# Editing a minibinder against CheW

The target was the chemotaxis protein CheW from Pigmentibacter.

Target sequence: MEEVNHFLTFSLNNLIFAVPLNFVERVFRSVEITEQPLASKNIKGVINIHGKVIQVFDIRKLLNLPEKDLSIYDQFILGNGKKPICLWVDTVHDVIQRTKVQITESEIITSEKDILNGMMNFKQGVIFFIEPNCFFN

Starting binder sequence: MSAEKKTFLFAAEAYSHTKKGRKMLVKVLRFFLKHGKEFNKDEKELLKKTADAKDKDEFLYYKDKLTRIFLQ

The two are predicted to dock like this:
């Protein structure tokens, strides 16, 4: 039986990124973010989900991408590692599979705890793979 | 325009303006040199010159040259 890993793909600035599907709890349309004056560098603010206060990451800032304003067309990825967090992204796309052969062919990016842990050619260009542990440092 | 060339253009726009960004772009360029399927010999030579650039000015010179070629 061939081992496969599943990833949720999404866009930031027309670039395609992916996170492991097992990190993902839900995807939903953006809601108003409550900004906090002393929020850390990469936190856009917080949102309330059923009474729980969840931090929203400005992942563009973490990736050194250009800043933008929140749009009603943007999407949030609710993920769960050490704690629940939301990723603010442009558009969520498909779930993809990454076979053992494709993992072997991927370019690993391992310089000084890079947020990106690989790149792979796929249908519509390059997919940049993100390791979720970087969100909890 | 090919998907790989579109990826280059978006990455160059996003990453060219900071030192950390240019290091990320070099990783993308080397990925294209090793695995890219939609670049001809001349384009690959320019990708290599961009990735191997000695300083910011040389990097931006070749990056801009590629950008103009892909936008034609």
């Amino acid at each position: 039986m061939e081992e496969v890993n599943h990833f949720l793909t999404f866009s930031l600035n027309n670039l395609i990124f992916a996170v492991p599907l097992n990190f993902v709890e839900r995807v939903f349309r953006s809601v108003e973010i409550t900004e906090q004056p002393l929020a850390s560098k990469n936190i856009k603010g917080v949102i309330n989900i059923h009474g729980k206060v969840i931090q929203v990451f400005d992942i563009r800032k973490l990736l050194n991408l250009p800043e933008k304003d929140l749009s009603i067309y943007d999407q949030f990825i609710l993920g769960n590692g050490k704690k629940p967090i939301c990723l603010w992204v442009d558009t969520v796309h498909d779930v993809i599979q990454r076979t053992k052969v494709q993992i072997t062919e991927s370019e690993i990016i391992t310089s000084e705890k890079d947020i990106l842990n690989g790149m792979m050619n796929f249908k519509q260009g390059v997919i940049f793979f993100i390791e979720p542990n970087c969100f909890f440092n | 325009m090919s998907a790989e060339k579109k990826t280059f253009l978006f990455a160059a726009e996003a990453y060219s303006h900071t030192k950390k960004g240019r290091k990320m772009l070099v990783k993308v360029l080397r990925f294209f040199l090793k695995h890219g399927k939609e670049f001809n010999k001349d384009e690959k030579e320019l990708l290599k010159k961009t990735a191997d650039a000695k300083d910011k000015d040389e990097f931006l010179y070749y990056k801009d040259k590629l950008t103009r070629i892909f936008l034609q």

All structures and binding outcomes here were predicted by computation, and none was measured.

## Round 1: T7K

The edit T7K replaced a threonine in binder helix 1 that rested against target V126 and F128. In its presence, predicted binding was greatly diminished. The variant could not be placed reliably on the target. A long, charged lysine probably suited this close, nonpolar site poorly.

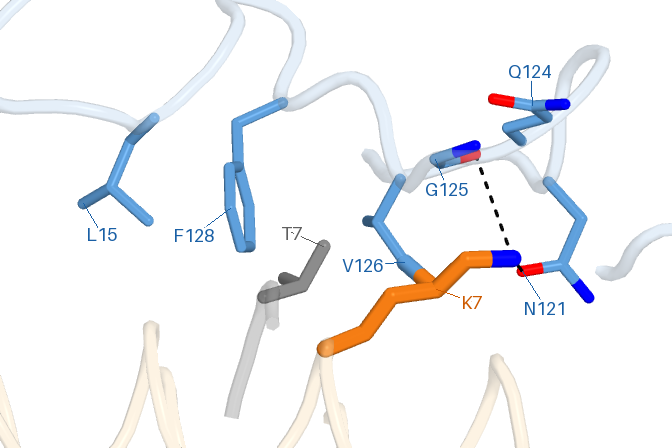
T7K near target L15, V126 and F128, with the old side chain in gray, the new one in orange and target residues in blue. Here and below, any dashes link polar atoms that lie close in one sampled model; some don't hold up in repeat predictions, and the text doesn't count them.

## Round 2: A3L

A3L enlarged an alanine early in binder helix 1 that touched target Q124. The computed verdict was destabilizing for binding. Leucine reached target Q124 and G125, but binder K27 lost its contact with target I109. The polar loop may have offered little reward for a larger hydrophobic group.

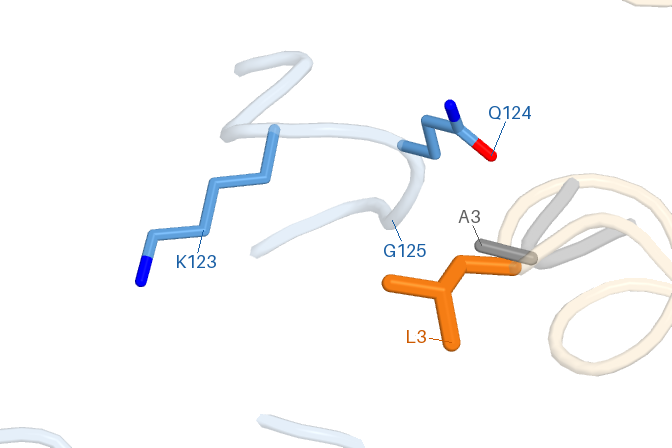
A3L beside target K123, Q124 and G125.

## Round 3: Y15F

Y15F removed the hydroxyl from a helix 1 tyrosine that hydrogen-bonded to the backbone of target L63 and lay against target N64 and L65. Once it was introduced, the predicted interaction strengthened, and this variant became the template.

Phenylalanine settled against target L15 and L65. A better fit with these leucines seemingly outweighed losing both the hydrogen bond and the contact between binder K27 and target I109.

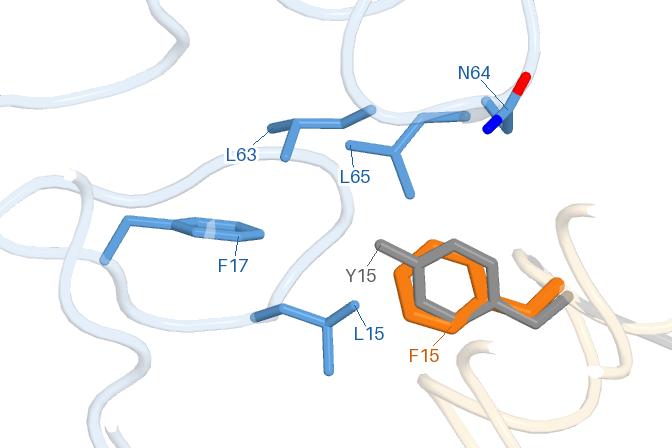
Y15F among target L15, F17, L63, N64 and L65.

## Round 4: G21H

G21H added a side chain to a helix 2 glycine that only grazed target N64. With histidine present, modelled binding fell sharply. The new residue just brushed target I115, while binder F15 lost target L15 and binder K20 lost target N64. There was probably too little room for a ring, forcing the binder to shift.

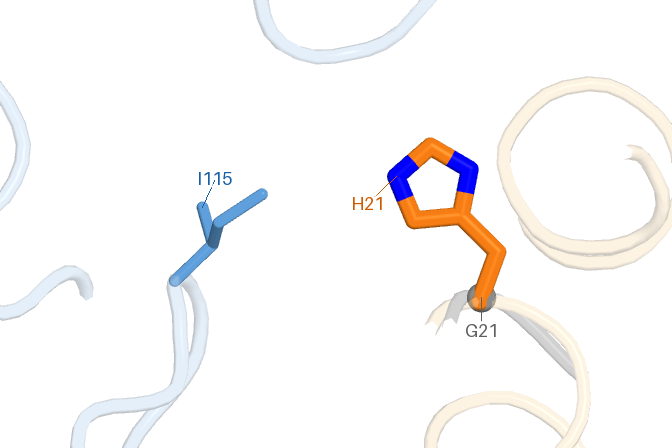
G21H near target I115, with the old binder laid onto the new pose.

## Round 5: K27Q

K27Q neutralized a helix 2 lysine that formed a salt bridge with target D114 in the template. The edit was predicted to destabilize binding. Glutamine made only glancing contact with target I109 and M119, which likely could not replace the attraction between opposite charges.

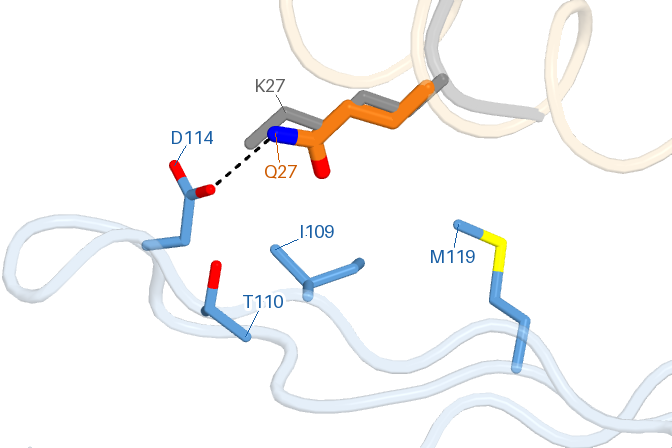
K27Q with target I109, T110, D114 and M119.

## Round 6: F10I

F10I replaced a helix 1 phenylalanine that leaned on target N14 and L15. Once isoleucine was in place, the computed interaction weakened. It touched the same target residues, so the contacts did not explain the loss.

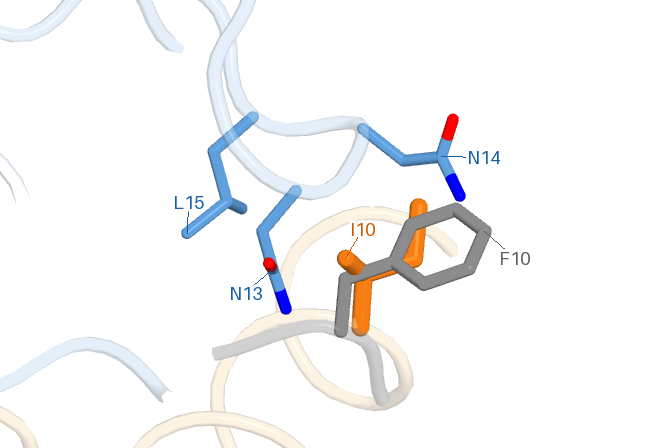
F10I beside target N13, N14 and L15.

## Round 7: F31Y

F31Y added a hydroxyl to a helix 2 ring that lay across target M119, M120, N121 and V126. In its presence, predicted binding was diminished. Tyrosine retained only target M119, and binder H35 lost its backbone hydrogen bond to target N121. Accommodating the polar hydroxyl may have pushed the ring out of its seat.

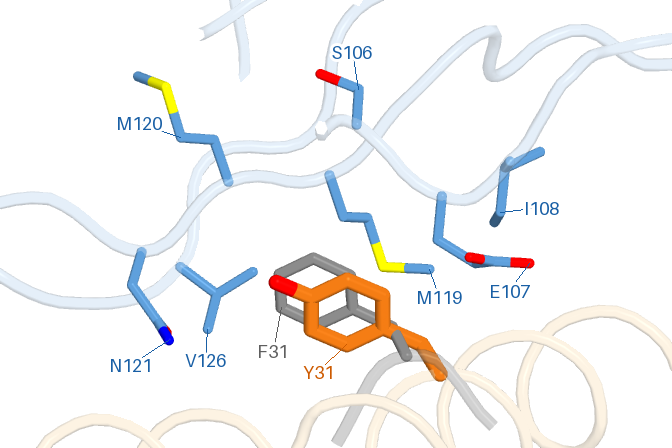
F31Y with target E107, M119, M120, N121 and V126.

## Round 8: E4Y

E4Y exchanged a helix 1 glutamate that hydrogen-bonded to target N121. The prediction was strongly destabilizing for binding. Tyrosine also hydrogen-bonded to target N121 and pressed against it and V126, but binder H35 lost its backbone bond to N121. The ring may have crowded a spot shared by both helices, although the contacts did not fully explain so large a loss.

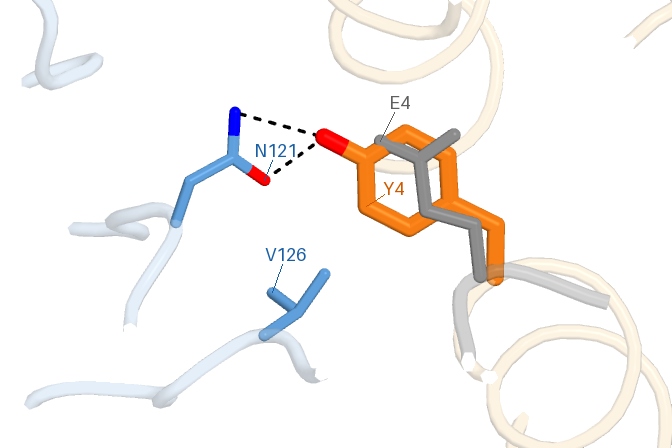
E4Y next to target N121 and V126.

## Round 9: F15I

F15I swapped the helix 1 ring lying against target L15 and L65 for a branched aliphatic group. Once it was introduced, the modelled interaction weakened greatly. Isoleucine kept target L65 but lost L15, suggesting that the site needed the reach of a ring as well as hydrophobicity.

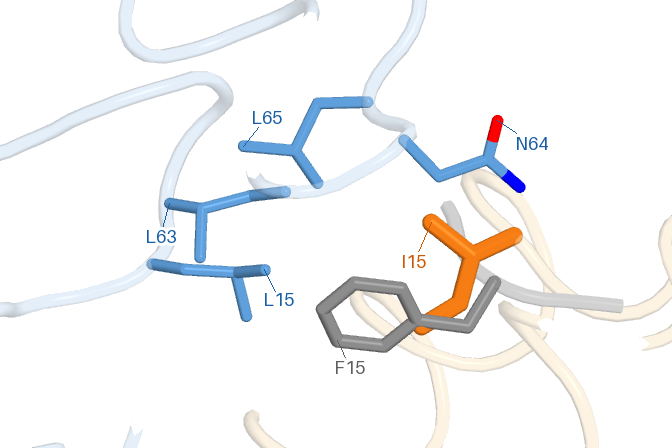
F15I among target L15, L63, N64 and L65.

## Round 10: A3L

A3L was tried again, now on the Y15F template, where the alanine still touched target Q124. With leucine present, predicted binding was diminished. It again met target Q124 and G125, this time with no contact lost elsewhere. The contacts gave no clear cause, but the repeat suggested that losing target I109 had not been the whole explanation in round 2.

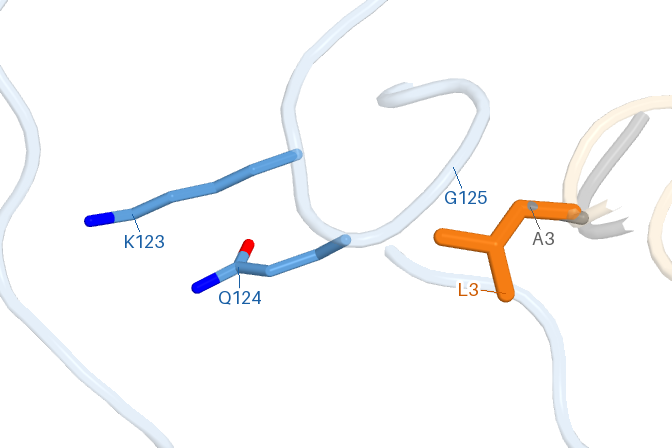
A3L near target K123, Q124 and G125.

## Round 11: K20E

K20E reversed the charge of a helix 2 lysine resting on target N64. The computed verdict was roughly neutral for binding, and the template kept its lysine. Glutamate also rested on target N64, so this contact seemed to depend little on charge.

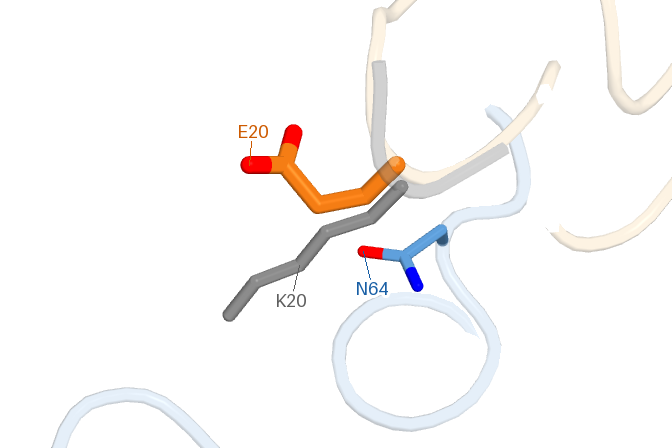
K20E beside target N64.

## Round 12: A14I

A14I enlarged a helix 1 alanine that skimmed target L15, N64, L65 and P66. After the edit, the predicted interaction weakened. Isoleucine made fuller contact, with target N13, L15, L65 and P66. Its branched bulk may have fitted awkwardly between these loops, and it also favors a helix less than alanine does.

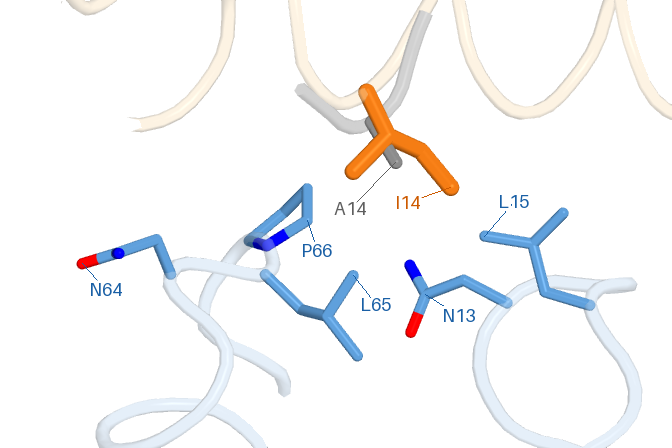
A14I among target N13, L15, N64, L65 and P66.

## Round 13: F15N

F15N put a small amide in place of the helix 1 ring that contacted target L15 and L65. In its presence, modelled binding was severely diminished. No dependable bound arrangement emerged. Asparagine was probably too short and too polar to cover the leucines.

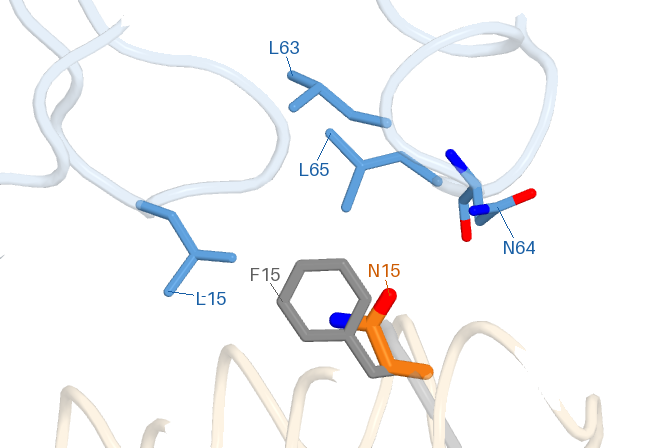
F15N near target L15, L63, N64 and L65, with the variant laid onto the earlier design's pose.

## Round 14: M24Q

M24Q replaced a helix 2 methionine nestled against target L116. The edit was computed to be strongly destabilizing for binding. Glutamine only grazed target D114, I115 and L116. Binder K27 gained target I109, while binder K20 lost target N64. Since glutamine and methionine are similar in length, lost hydrophobic character was the likely cause.

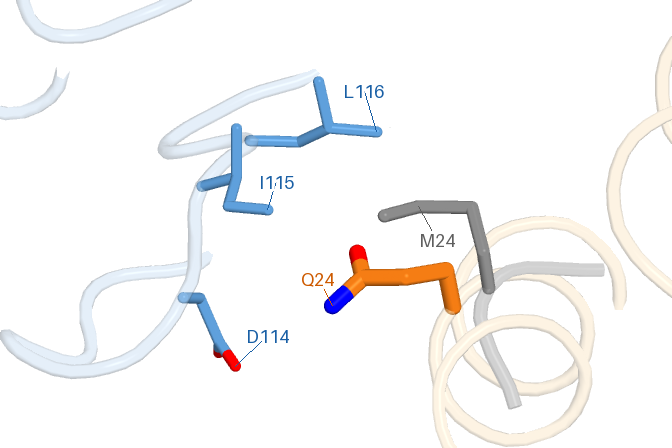
M24Q with target D114, I115 and L116.

## Round 15: T7L

T7L placed a larger, nonpolar residue at the helix 1 threonine, which touched target V126 in the template. Once it was introduced, the predicted interaction weakened drastically. The binder's position on the target became uncertain, as it had with lysine. That shared result pointed to limited space more than to charge alone.

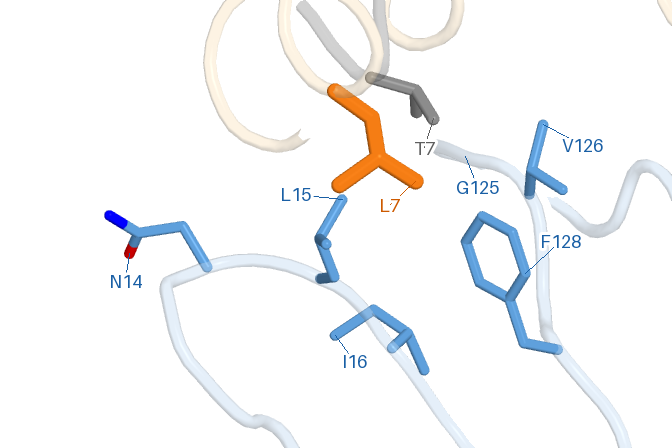
T7L near target L15, V126 and F128, with the variant laid onto the earlier design's pose.

## Round 16: F10N

F10N substituted a polar amide for the helix 1 ring beside target N14 and L15. With asparagine present, predicted binding was enhanced, and F10N/Y15F became the template. Asparagine kept both contacts and added a hydrogen bond to the backbone of target N14. That bond, which an isoleucine side chain could not offer, plausibly helped in this background.

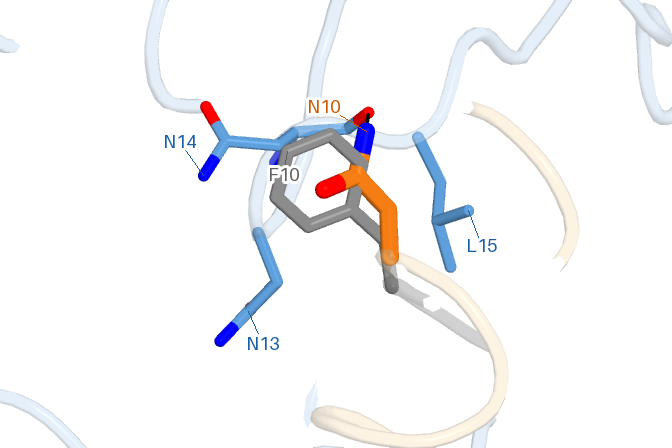
F10N beside target N13, N14 and L15.

## Round 17: F15W

F15W enlarged the helix 1 ring seated against target L15 and L65. The computed verdict was stabilizing for binding, and the template now carried F10N/Y15W.

Tryptophan spanned target L15, F17, N64, L65 and F128 and hydrogen-bonded to the backbone of target L63. Elsewhere, binder H35 gained contact with target S106, and binder K37 formed a salt bridge with target E105. The indole apparently combined broader nonpolar coverage than phenylalanine with the backbone bond that tyrosine had supplied.

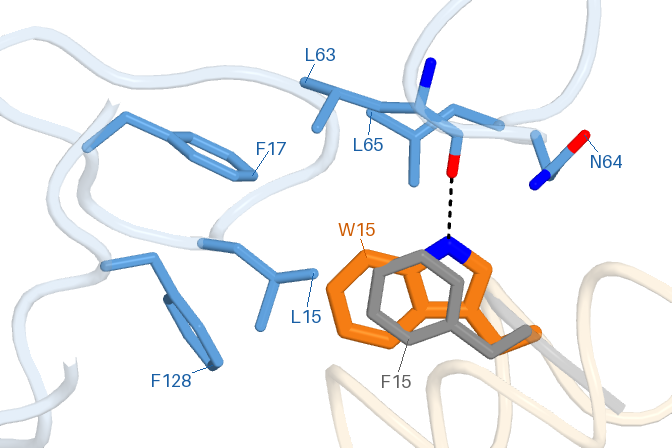
F15W among target L15, F17, L63, N64, L65 and F128.

## Round 18: N10F

N10F restored the original helix 1 residue where asparagine touched target N14 and L15 and bonded to the N14 backbone. Once it was introduced, the predicted interaction persisted about unaltered, and the template kept asparagine. Phenylalanine held both contacts without the hydrogen bond. The advantage seen in round 16 thus seemed to depend on context, perhaps mattering less with binder W15 anchored nearby.

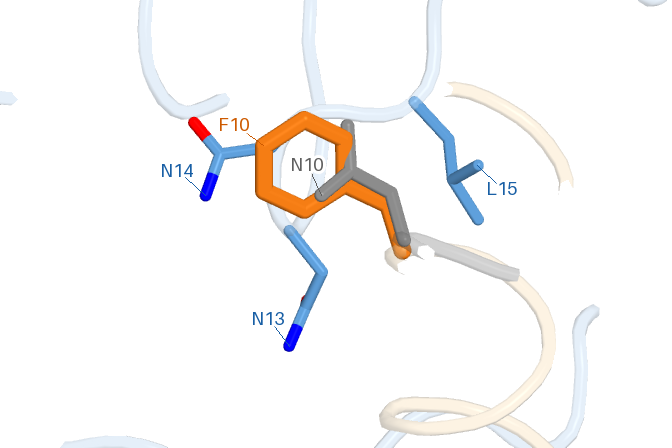
N10F next to target N13, N14 and L15.

## Round 19: K20M

K20M removed the charge from the helix 2 lysine, which touched target N64 and sat close to the similarly charged target K41. In its presence, modelled binding appeared essentially unaffected, and the template stood. Methionine kept target N64 without the like-charge pairing, while binder H35 lost target S106. Any repulsion was probably minor, or its relief was offset.

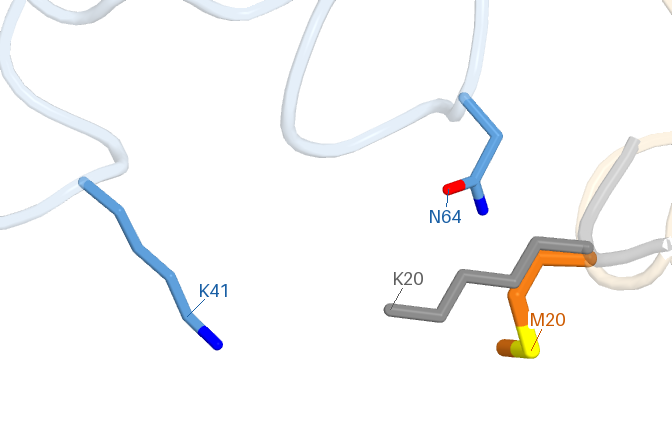
K20M with target K41 and N64.

## The final design

The best design was the round 17 template, carrying F10N/Y15W. Its predicted binding was far better than that of the starting binder, and its interface was modelled with confidence.

Final binder sequence: MSAEKKTFLNAAEAWSHTKKGRKMLVKVLRFFLKHGKEFNKDEKELLKKTADAKDKDEFLYYKDKLTRIFLQ

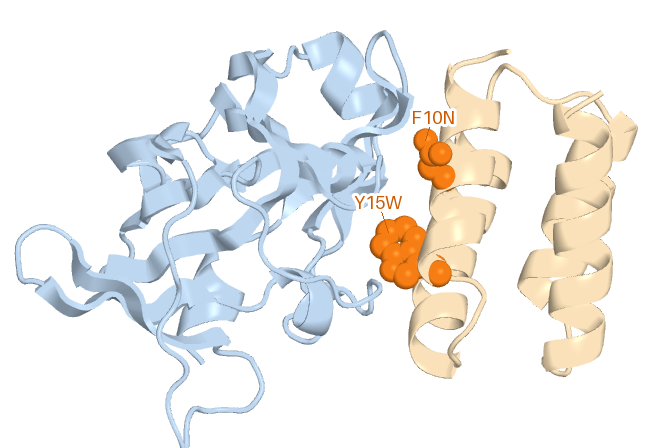
The whole final complex, with the target in pale blue, the binder in pale orange and the F10N/Y15W side chains as orange spheres.

## What this target wants from a binder

The predictions favored a hydrophobic core with a large aromatic residue at binder position 15. Tryptophan did best, covering target L15, F17, L65 and F128 while bonding to the L63 backbone. In helix 2, they favored nonpolar binder M24 against target L116 and binder F31 across target M119 to N121 and V126. Binder V28 and F32 also met the core, at target F128 and V126 respectively, but were never varied.

Around that core, the models favored binder E4 bonding to target N121 and binder K27 pairing with target D114. Binder K34 and K37, both untested, added salt bridges to target E107 and E105. Asparagine at binder position 10 helped alongside F15 but was about equal to phenylalanine alongside W15. Binder position 20 accepted positive, negative and neutral side chains.

Predicted binding suffered when binder A3, T7, A14 or G21 was enlarged, when E4 became tyrosine, and when isoleucine occupied position 10 or 15. It also suffered with an amide at binder position 15 or 24, a hydroxyl on F31, or loss of the charge at K27. Overall, the predictions favored keeping the small interface residues small and placing the added bulk at binder position 15.